# Side-chain replacements in a nanobody against translation initiation factor 1A

The target is translation initiation factor 1A from the TACK group of archaea.

Target sequence: MSKNEEKSNKELVLPTEGQVVGIITQLLGFNRVKVKCADGKTRVCRIPGKMIKKVWLKEGDVVLVAPWEFQYDEKGDIIWRYEKNEIKELKERGLLGVLA

Starting nanobody (both chains are numbered sequentially): QVQLVESGGGLVQAGGSLRLSCAASGSFGDVDYTGWYRQAPGKERELVAAITSDGETYYADSVKGRFTISRDNAKNTVYLQMNSLKPEDTAVYYCNFTFEGLRGGLVIFEKYWGKGTPVTVSS

Modelled complex:
Amino acid sequence: MSKNEEKSNKELVLPTEGQVVGIITQLLGFNRVKVKCADGKTRVCRIPGKMIKKVWLKEGDVVLVAPWEFQYDEKGDIIWRYEKNEIKELKERGLLGVLA
Amino acid sequence: QVQLVESGGGLVQAGGSLRLSCAASGSFGDVDYTGWYRQAPGKERELVAAITSDGETYYADSVKGRFTISRDNAKNTVYLQMNSLKPEDTAVYYCNFTFEGLRGGLVIFEKYWGKGTPVTVSS
């Protein structure tokens, strides 16, 4: 692996610091979605205002979830929507967990 | 840049009430959530209460039924009404605002903390 290969590839957004990949299983209205997450938890996630203005989410979308500090297992925020090529790479890296 | 100004702390007798306020000013994005934490001497900082941008509230078990968090969005101010105070509530109380931002389409969260307002509950 070289620096040129790393720089020529589109940089994949990866989970950090308690973040987790998930799949939207249900739209709940009021900017909330139900997400089945790679750690086996199902969370009700909020769609942040900055994302609503830029990204339209639907069932089946693969997303990055930032769980809430005070309800880590049940709640979170959507912070990224993955494209098809990114989902393929997540799978190859083993980051889908139970979602694979 | 965000500045947080806390007020309302002080000395109060057990059974009394205090109302804490925390106003945010400066250049900031949309608020994700706000809350109050406290730290007693020799203890770790603990979450006391939080309120989300859509109004959902959370409380530590030790304060449920006695404390109420609320927010005035027009003033970017969060409040903590503390009733039936106990000596165990003695601590420095810190407000926290968490703001949404973007970096290349990724949602990021920035946390800002107040300087703290001391609360002493005497028996």

Nothing here is measured in a lab: every structure and outcome is a computed prediction.

## Trial 1: L106N

Can asparagine stand in for leucine in CDR3?

Prediction: The replacement underperforms the starting design in silico. Leucine rests against target I79 and W80, a nonpolar surface that probably suits a polar amide less well. The new complex cannot be modelled reliably.

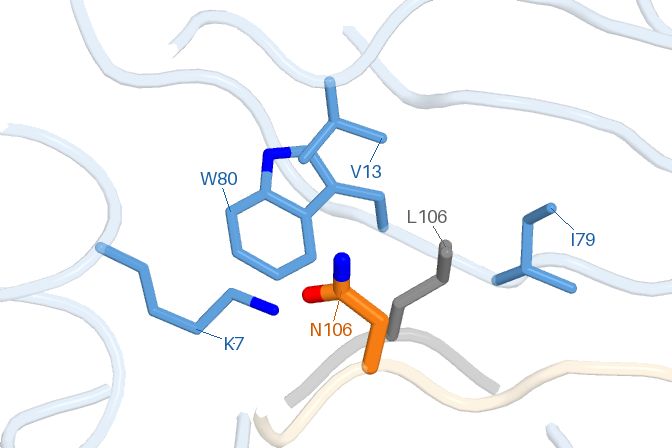
L106N near target V13, I79 and W80, with the old side chain gray, the new one orange and target residues blue. In every panel, a dashed line is a polar contact in that particular model; the discussion ignores those that don't recur across predictions.

## Trial 2: T52E

What does a negative charge do at this CDR2 position?

Prediction: Predicted affinity decreases. Threonine only grazes target W68. Glutamate may fit poorly beside that ring, though its placement is too uncertain to tell.

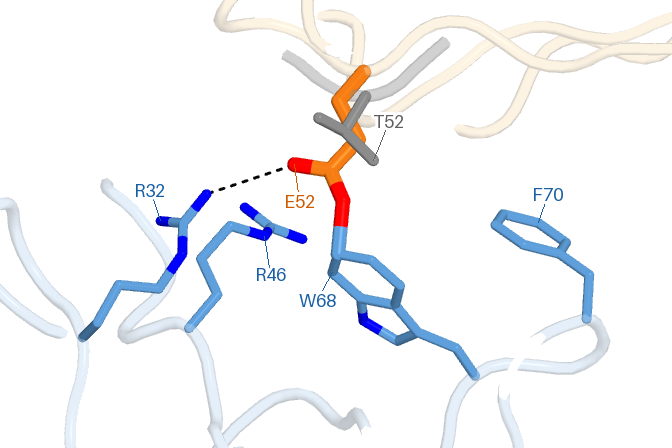
T52E with target R32, R46, W68 and F70.

## Trial 3: Y58H+L102Q+F109V

What follows from changing CDR2 and CDR3 together?

Prediction: The combination is predicted to impair binding severely. Originally, binder Y58 lies against target W68, F70 and Q71 and hydrogen-bonds to Q71 and K75. Binder L102 meets target K50, and binder F109 covers target D77 and I79. The replacements are smaller or more polar, but no dependable binding geometry emerges and none can be blamed individually.

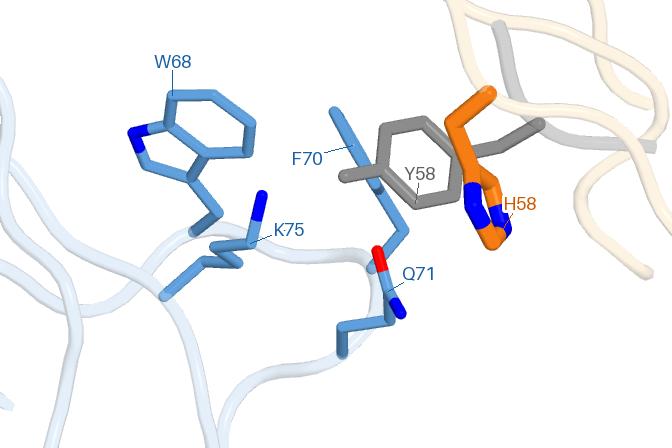
Y58H with target W68, F70, Q71 and K75.

## Trial 4: G101P+G104A+G105L

How does CDR3 respond to exchanging these glycines?

Prediction: Predicted affinity decreases sharply. The glycines lightly brush target K50, I79 and W80. They may permit a loop shape that proline or added bulk obstructs, although the variant's structure is too uncertain to confirm this.

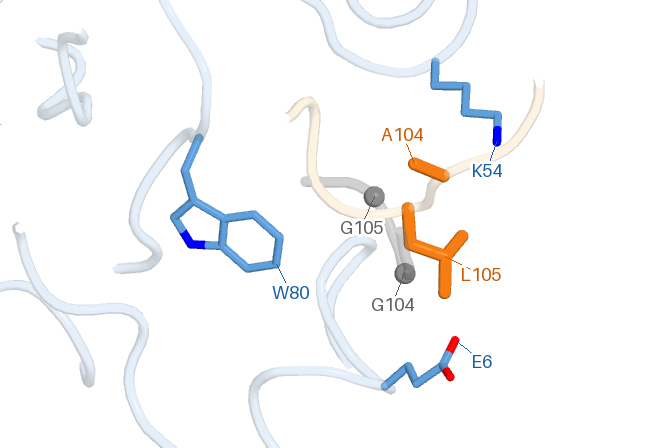
G104A+G105L with target E6, K54 and W80.

## Trial 5: D32H

What happens when histidine replaces an acid in CDR1?

Prediction: D32H is predicted to boost binding and becomes the current lead. Aspartate forms a salt bridge with target R46 but sits near the similarly charged target D77. Histidine, which can both donate and accept hydrogen bonds, bonds to each of them and probably relieves that repulsion.

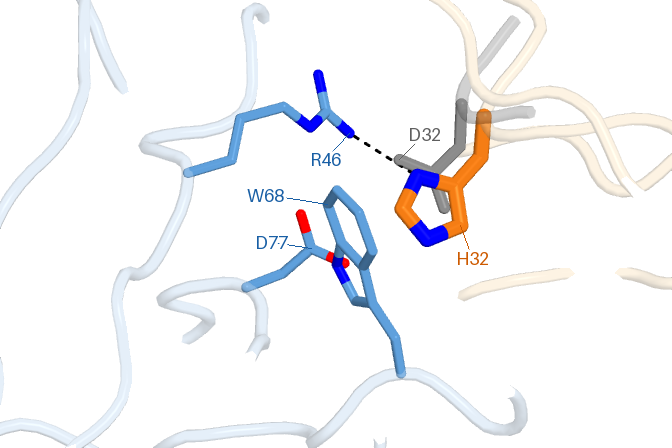
D32H with target R46, W68 and D77.

## Trial 6: F109Y

What does a hydroxyl do on this CDR3 ring?

Prediction: The variant underperforms the current lead in silico. Tyrosine retains phenylalanine's contact with target D77 and I79 and adds a hydrogen bond to D77. The contacts do not explain the decline, though stripping water from the hydroxyl may carry a cost.

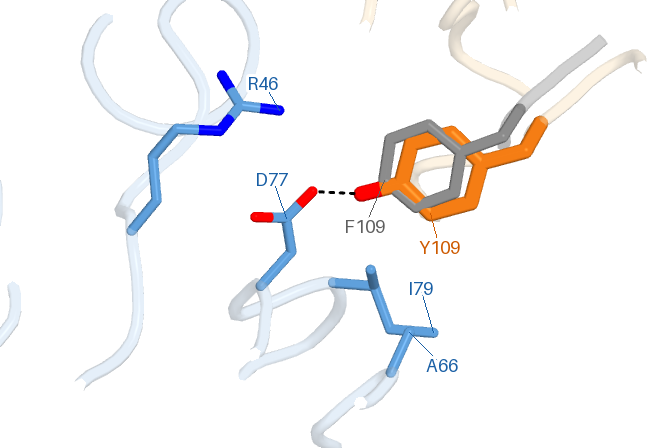
F109Y with target R46, A66, D77 and I79.

## Trial 7: V107K

Can lysine take this valine's place in CDR3?

Prediction: V107K is predicted to diminish binding greatly. Valine nestles against target P48 and I79, and its backbone hydrogen-bonds to that of I79. A long, charged chain probably suits this nonpolar spot poorly, and the variant has no reliable modelled placement.

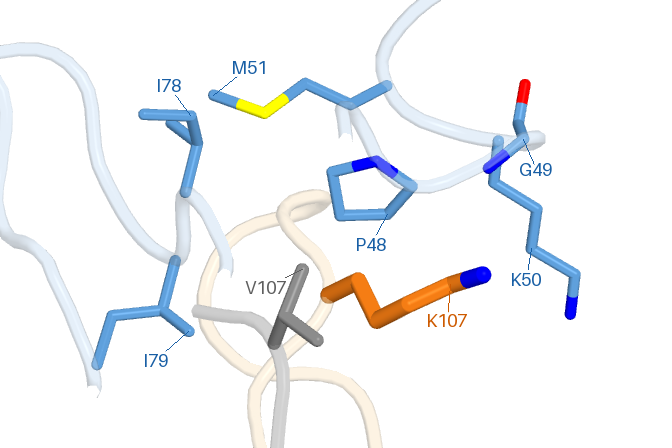
V107K with target P48, M51, I78 and I79.

## Trial 8: G29S+Y33R+K111R

How do these CDR1 and CDR3 replacements fare together?

Prediction: Predicted affinity increases, and all three join the current lead. Binder Y33 only skims target E69 and F70, whereas arginine lies against F70 and forms a salt bridge with target D77. Binder position 111 keeps its salt bridge to E69, and position 29 has no lasting target contact either way. The new charge pair is a plausible contributor, but Y33R is not tested alone.

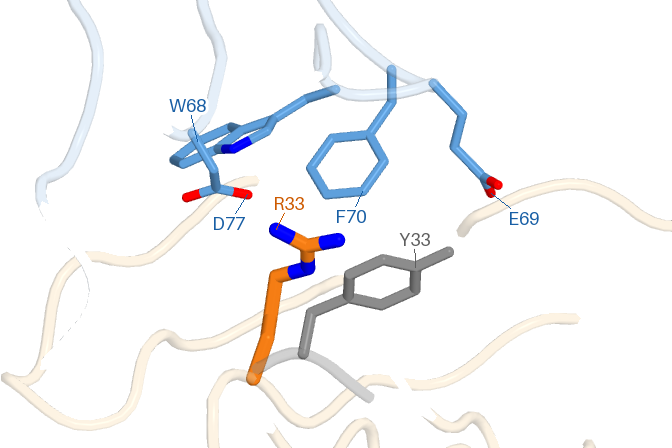
Y33R with target W68, E69, F70 and D77.

## Trial 9: L102I

Does the branching of this CDR3 side chain matter?

Prediction: Predicted affinity is essentially unchanged, so the current lead stays. Both isomers lean against target K50 and K54, whose long hydrocarbon stems can offer a surface to either shape.

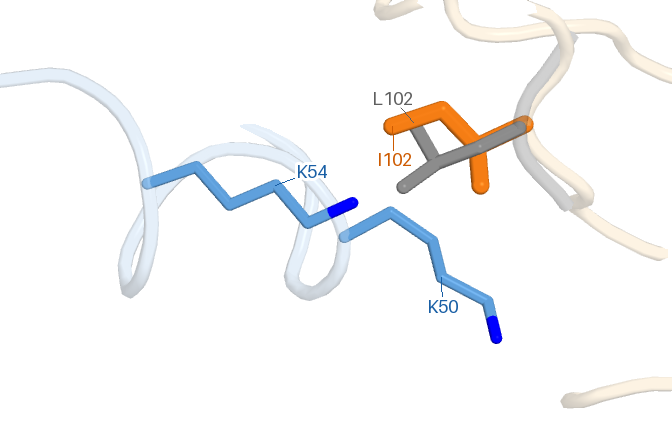
L102I with target K50 and K54.

## Trial 10: F109V

What does valine do here on its own?

Prediction: It is predicted to impair binding. Valine hardly reaches target D77 and I79, which phenylalanine covers. Binder R33 gains contacts with target W68 and E69 but approaches the like-charged R46. Links from binder Y37, S53 and E56 to target E69, R46 and K75, respectively, disappear. Together with F109Y, this suggests a preference for a large, wholly nonpolar side chain.

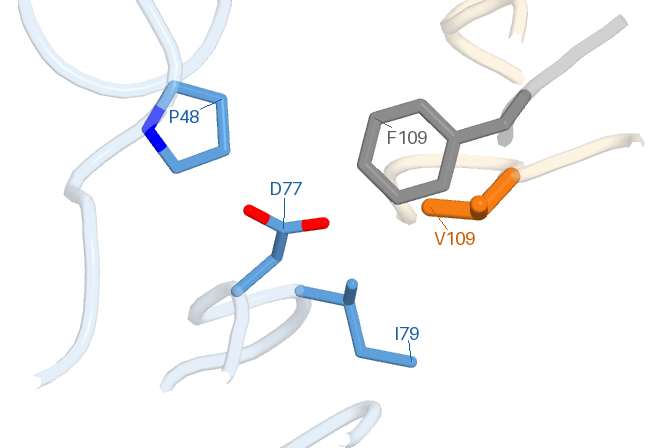
F109V with target P48, D77 and I79.

## Trial 11: D54L

How does leucine compare with aspartate in CDR2?

Prediction: Predicted affinity decreases steeply. The salt bridge to target R32 gives way to contact with target R46, where leucine cannot balance the charge. Binder D30 also loses its salt bridge to target K50, and binder Y58 loses touch with target Q71.

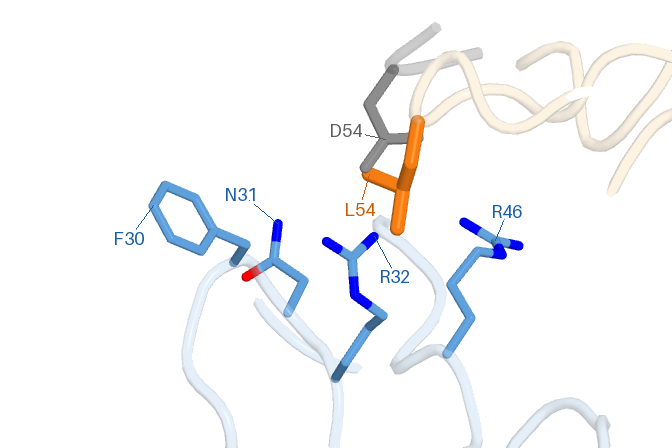
D54L with target F30, R32 and R46.

## Trial 12: D54E

What about a longer acid at the same position?

Prediction: D54E underperforms in silico. The salt bridge to target R32 survives, but neighboring binder S53 loses its hydrogen bond to target R46. This decline is milder than with leucine, suggesting that both charge and length matter.

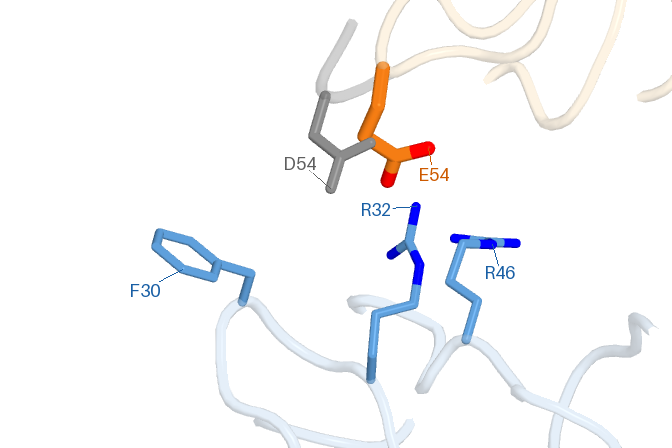
D54E with target F30, R32 and R46.

## Trial 13: E56L

How does leucine fare in place of this CDR2 glutamate?

Prediction: The replacement is predicted to diminish binding. Leucine contacts target W68 but gives up glutamate's salt bridges to target R32 and K75, probably a poor exchange between positive charges. Links from binder D30, S53 and Y58 to target K50, R46 and Q71, respectively, also vanish.

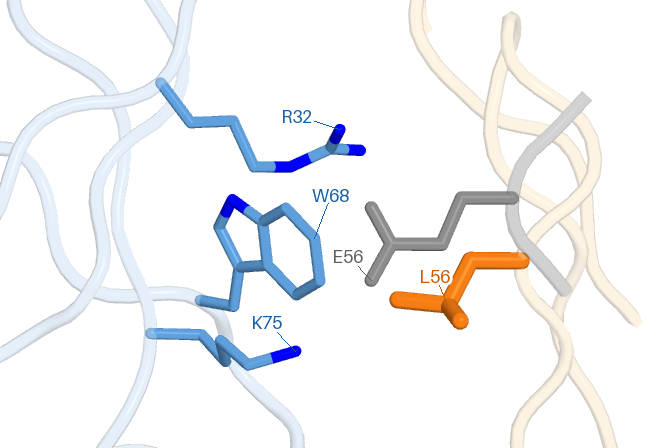
E56L with target R32, W68 and K75.

## Trial 14: L106G

What happens when this CDR3 side chain is removed?

Prediction: Predicted affinity decreases greatly. Leucine sits against target V13, I79 and W80, while glycine makes only glancing contact with target M51, I79 and W80. Binder R103 moves against V13 and W80, and binder D30 loses its salt bridge to target K50. As with L106N, the patch appears to favor nonpolar bulk.

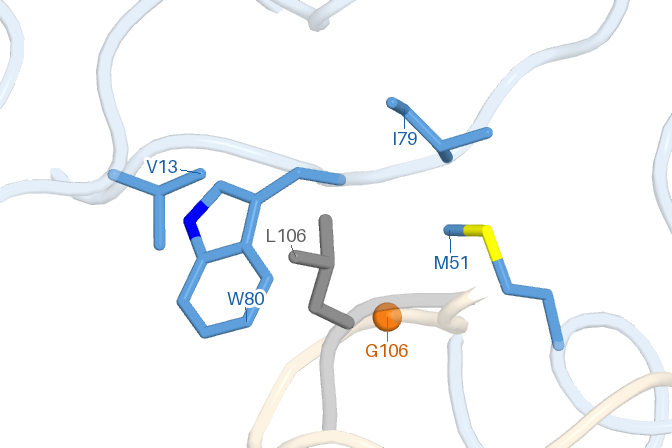
L106G with target V13, M51, I79 and W80.

## Trial 15: S53F

What does an aromatic ring do in place of this CDR2 serine?

Prediction: S53F is predicted to impair binding heavily. Serine hydrogen-bonds to target R46, while phenylalanine merely brushes target G49. Binder H32 also loses its hydrogen bond to R46, and a new salt bridge from binder E56 to that arginine apparently fails to compensate.

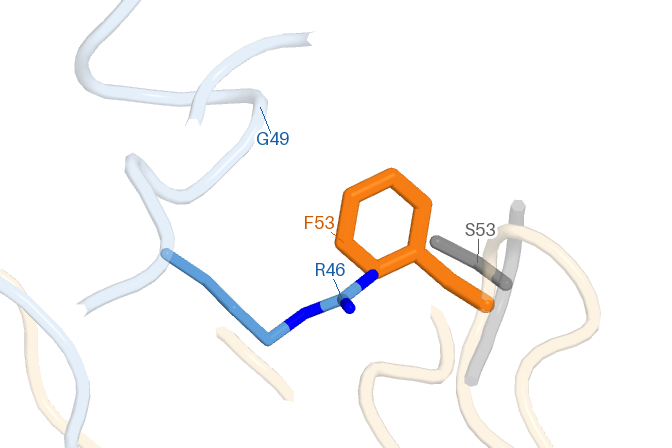
S53F with target R46 and G49.

## Trial 16: T52V

Does swapping this CDR2 hydroxyl for a methyl matter?

Prediction: The variant underperforms in silico. Threonine and valine both rest against target W68, so the contacts offer no explanation. Since glutamate also fares worse, threonine's small size and hydroxyl together may support the loop.

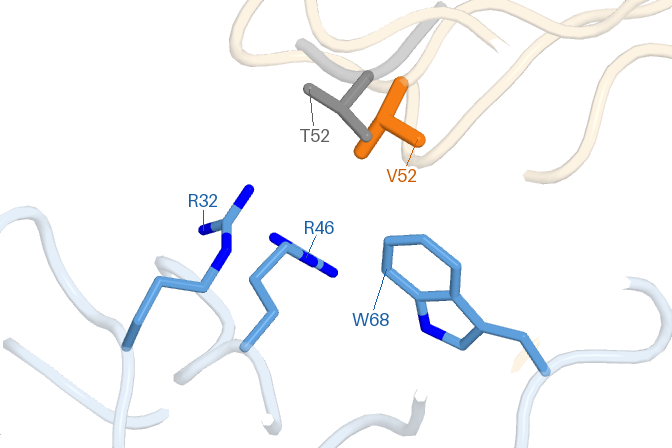
T52V with target R32, R46 and W68.

## Trial 17: T34M

What is the effect of methionine at this CDR1 position?

Prediction: T34M is predicted to improve binding and joins the current lead. Neither side chain makes lasting contact with the target, but binder H32 now reaches target P48. The benefit may be indirect, with methionine adjusting how CDR1 sits.

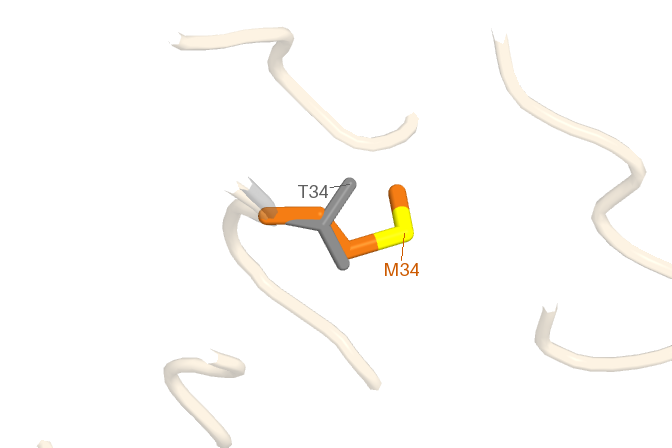
T34M, with no target residue close enough to be drawn.

## Trial 18: S53W

How does tryptophan behave at this CDR2 position?

Prediction: Predicted affinity decreases sharply. Serine's hydrogen bond to target R46 goes, and tryptophan finds no stable partner. Binder H32 loses its backbone hydrogen bond to R46 and its close fit against target P48 and D77. As with phenylalanine, a bulky ring seems to disturb the network around R46.

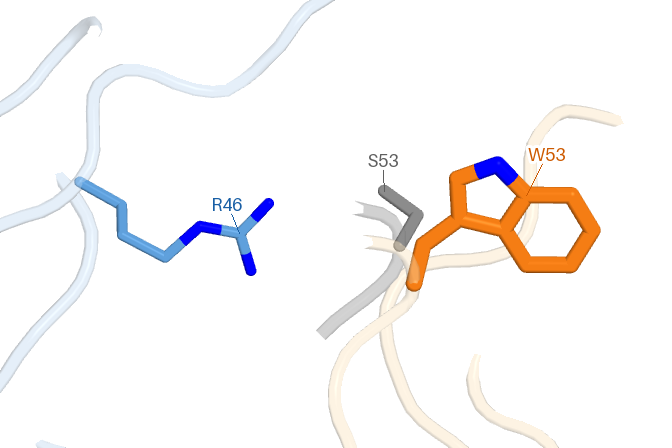
S53W with target R46.

## The final design: G29S+D32H+Y33R+T34M+K111R

This is the best design overall, and it outperforms the starting nanobody in silico by a wide margin, with a confidently modelled interface.

Final sequence: QVQLVESGGGLVQAGGSLRLSCAASGSFSDVHRMGWYRQAPGKERELVAAITSDGETYYADSVKGRFTISRDNAKNTVYLQMNSLKPEDTAVYYCNFTFEGLRGGLVIFERYWGKGTPVTVSS

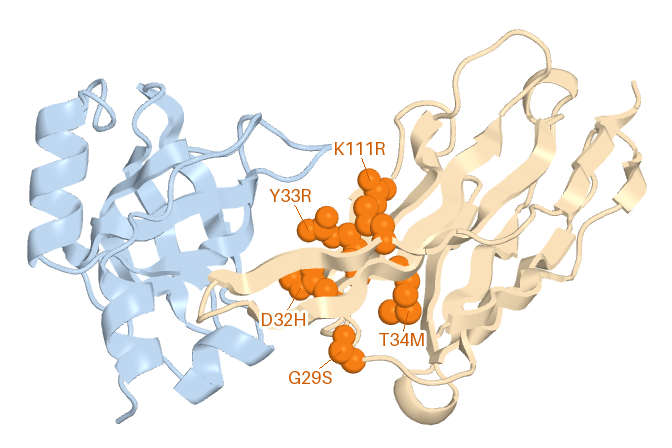
The final complex, with the target pale blue, the binder pale orange and side chains that differ from the start as orange spheres.

## What this target wants from a binder

The predictions favor nonpolar CDR3 side chains around target V13, P48, I79 and W80: leucine at binder position 106, valine at 107 and phenylalanine at 109. Binder position 102 accepts leucine or isoleucine beside target K50.

Near target R46 and D77, they favor histidine at binder position 32 and serine at 53. Binder D54 and E56 supply acids for target R32, with E56 also reaching K75. Binder T52 is preferred beside target W68, and M34 seems to help indirectly.

The final model also sets binder R33 against target D77 and F70, binder R111 against target E69, and binder Y58 against target F70 and Q71, though no trial isolates these positions.

The predictions argue against making the CDR3 anchors smaller or more polar, replacing the CDR2 acids with leucine, lengthening D54, putting large rings at 53, or exchanging the glycines at 101, 104 and 105 together.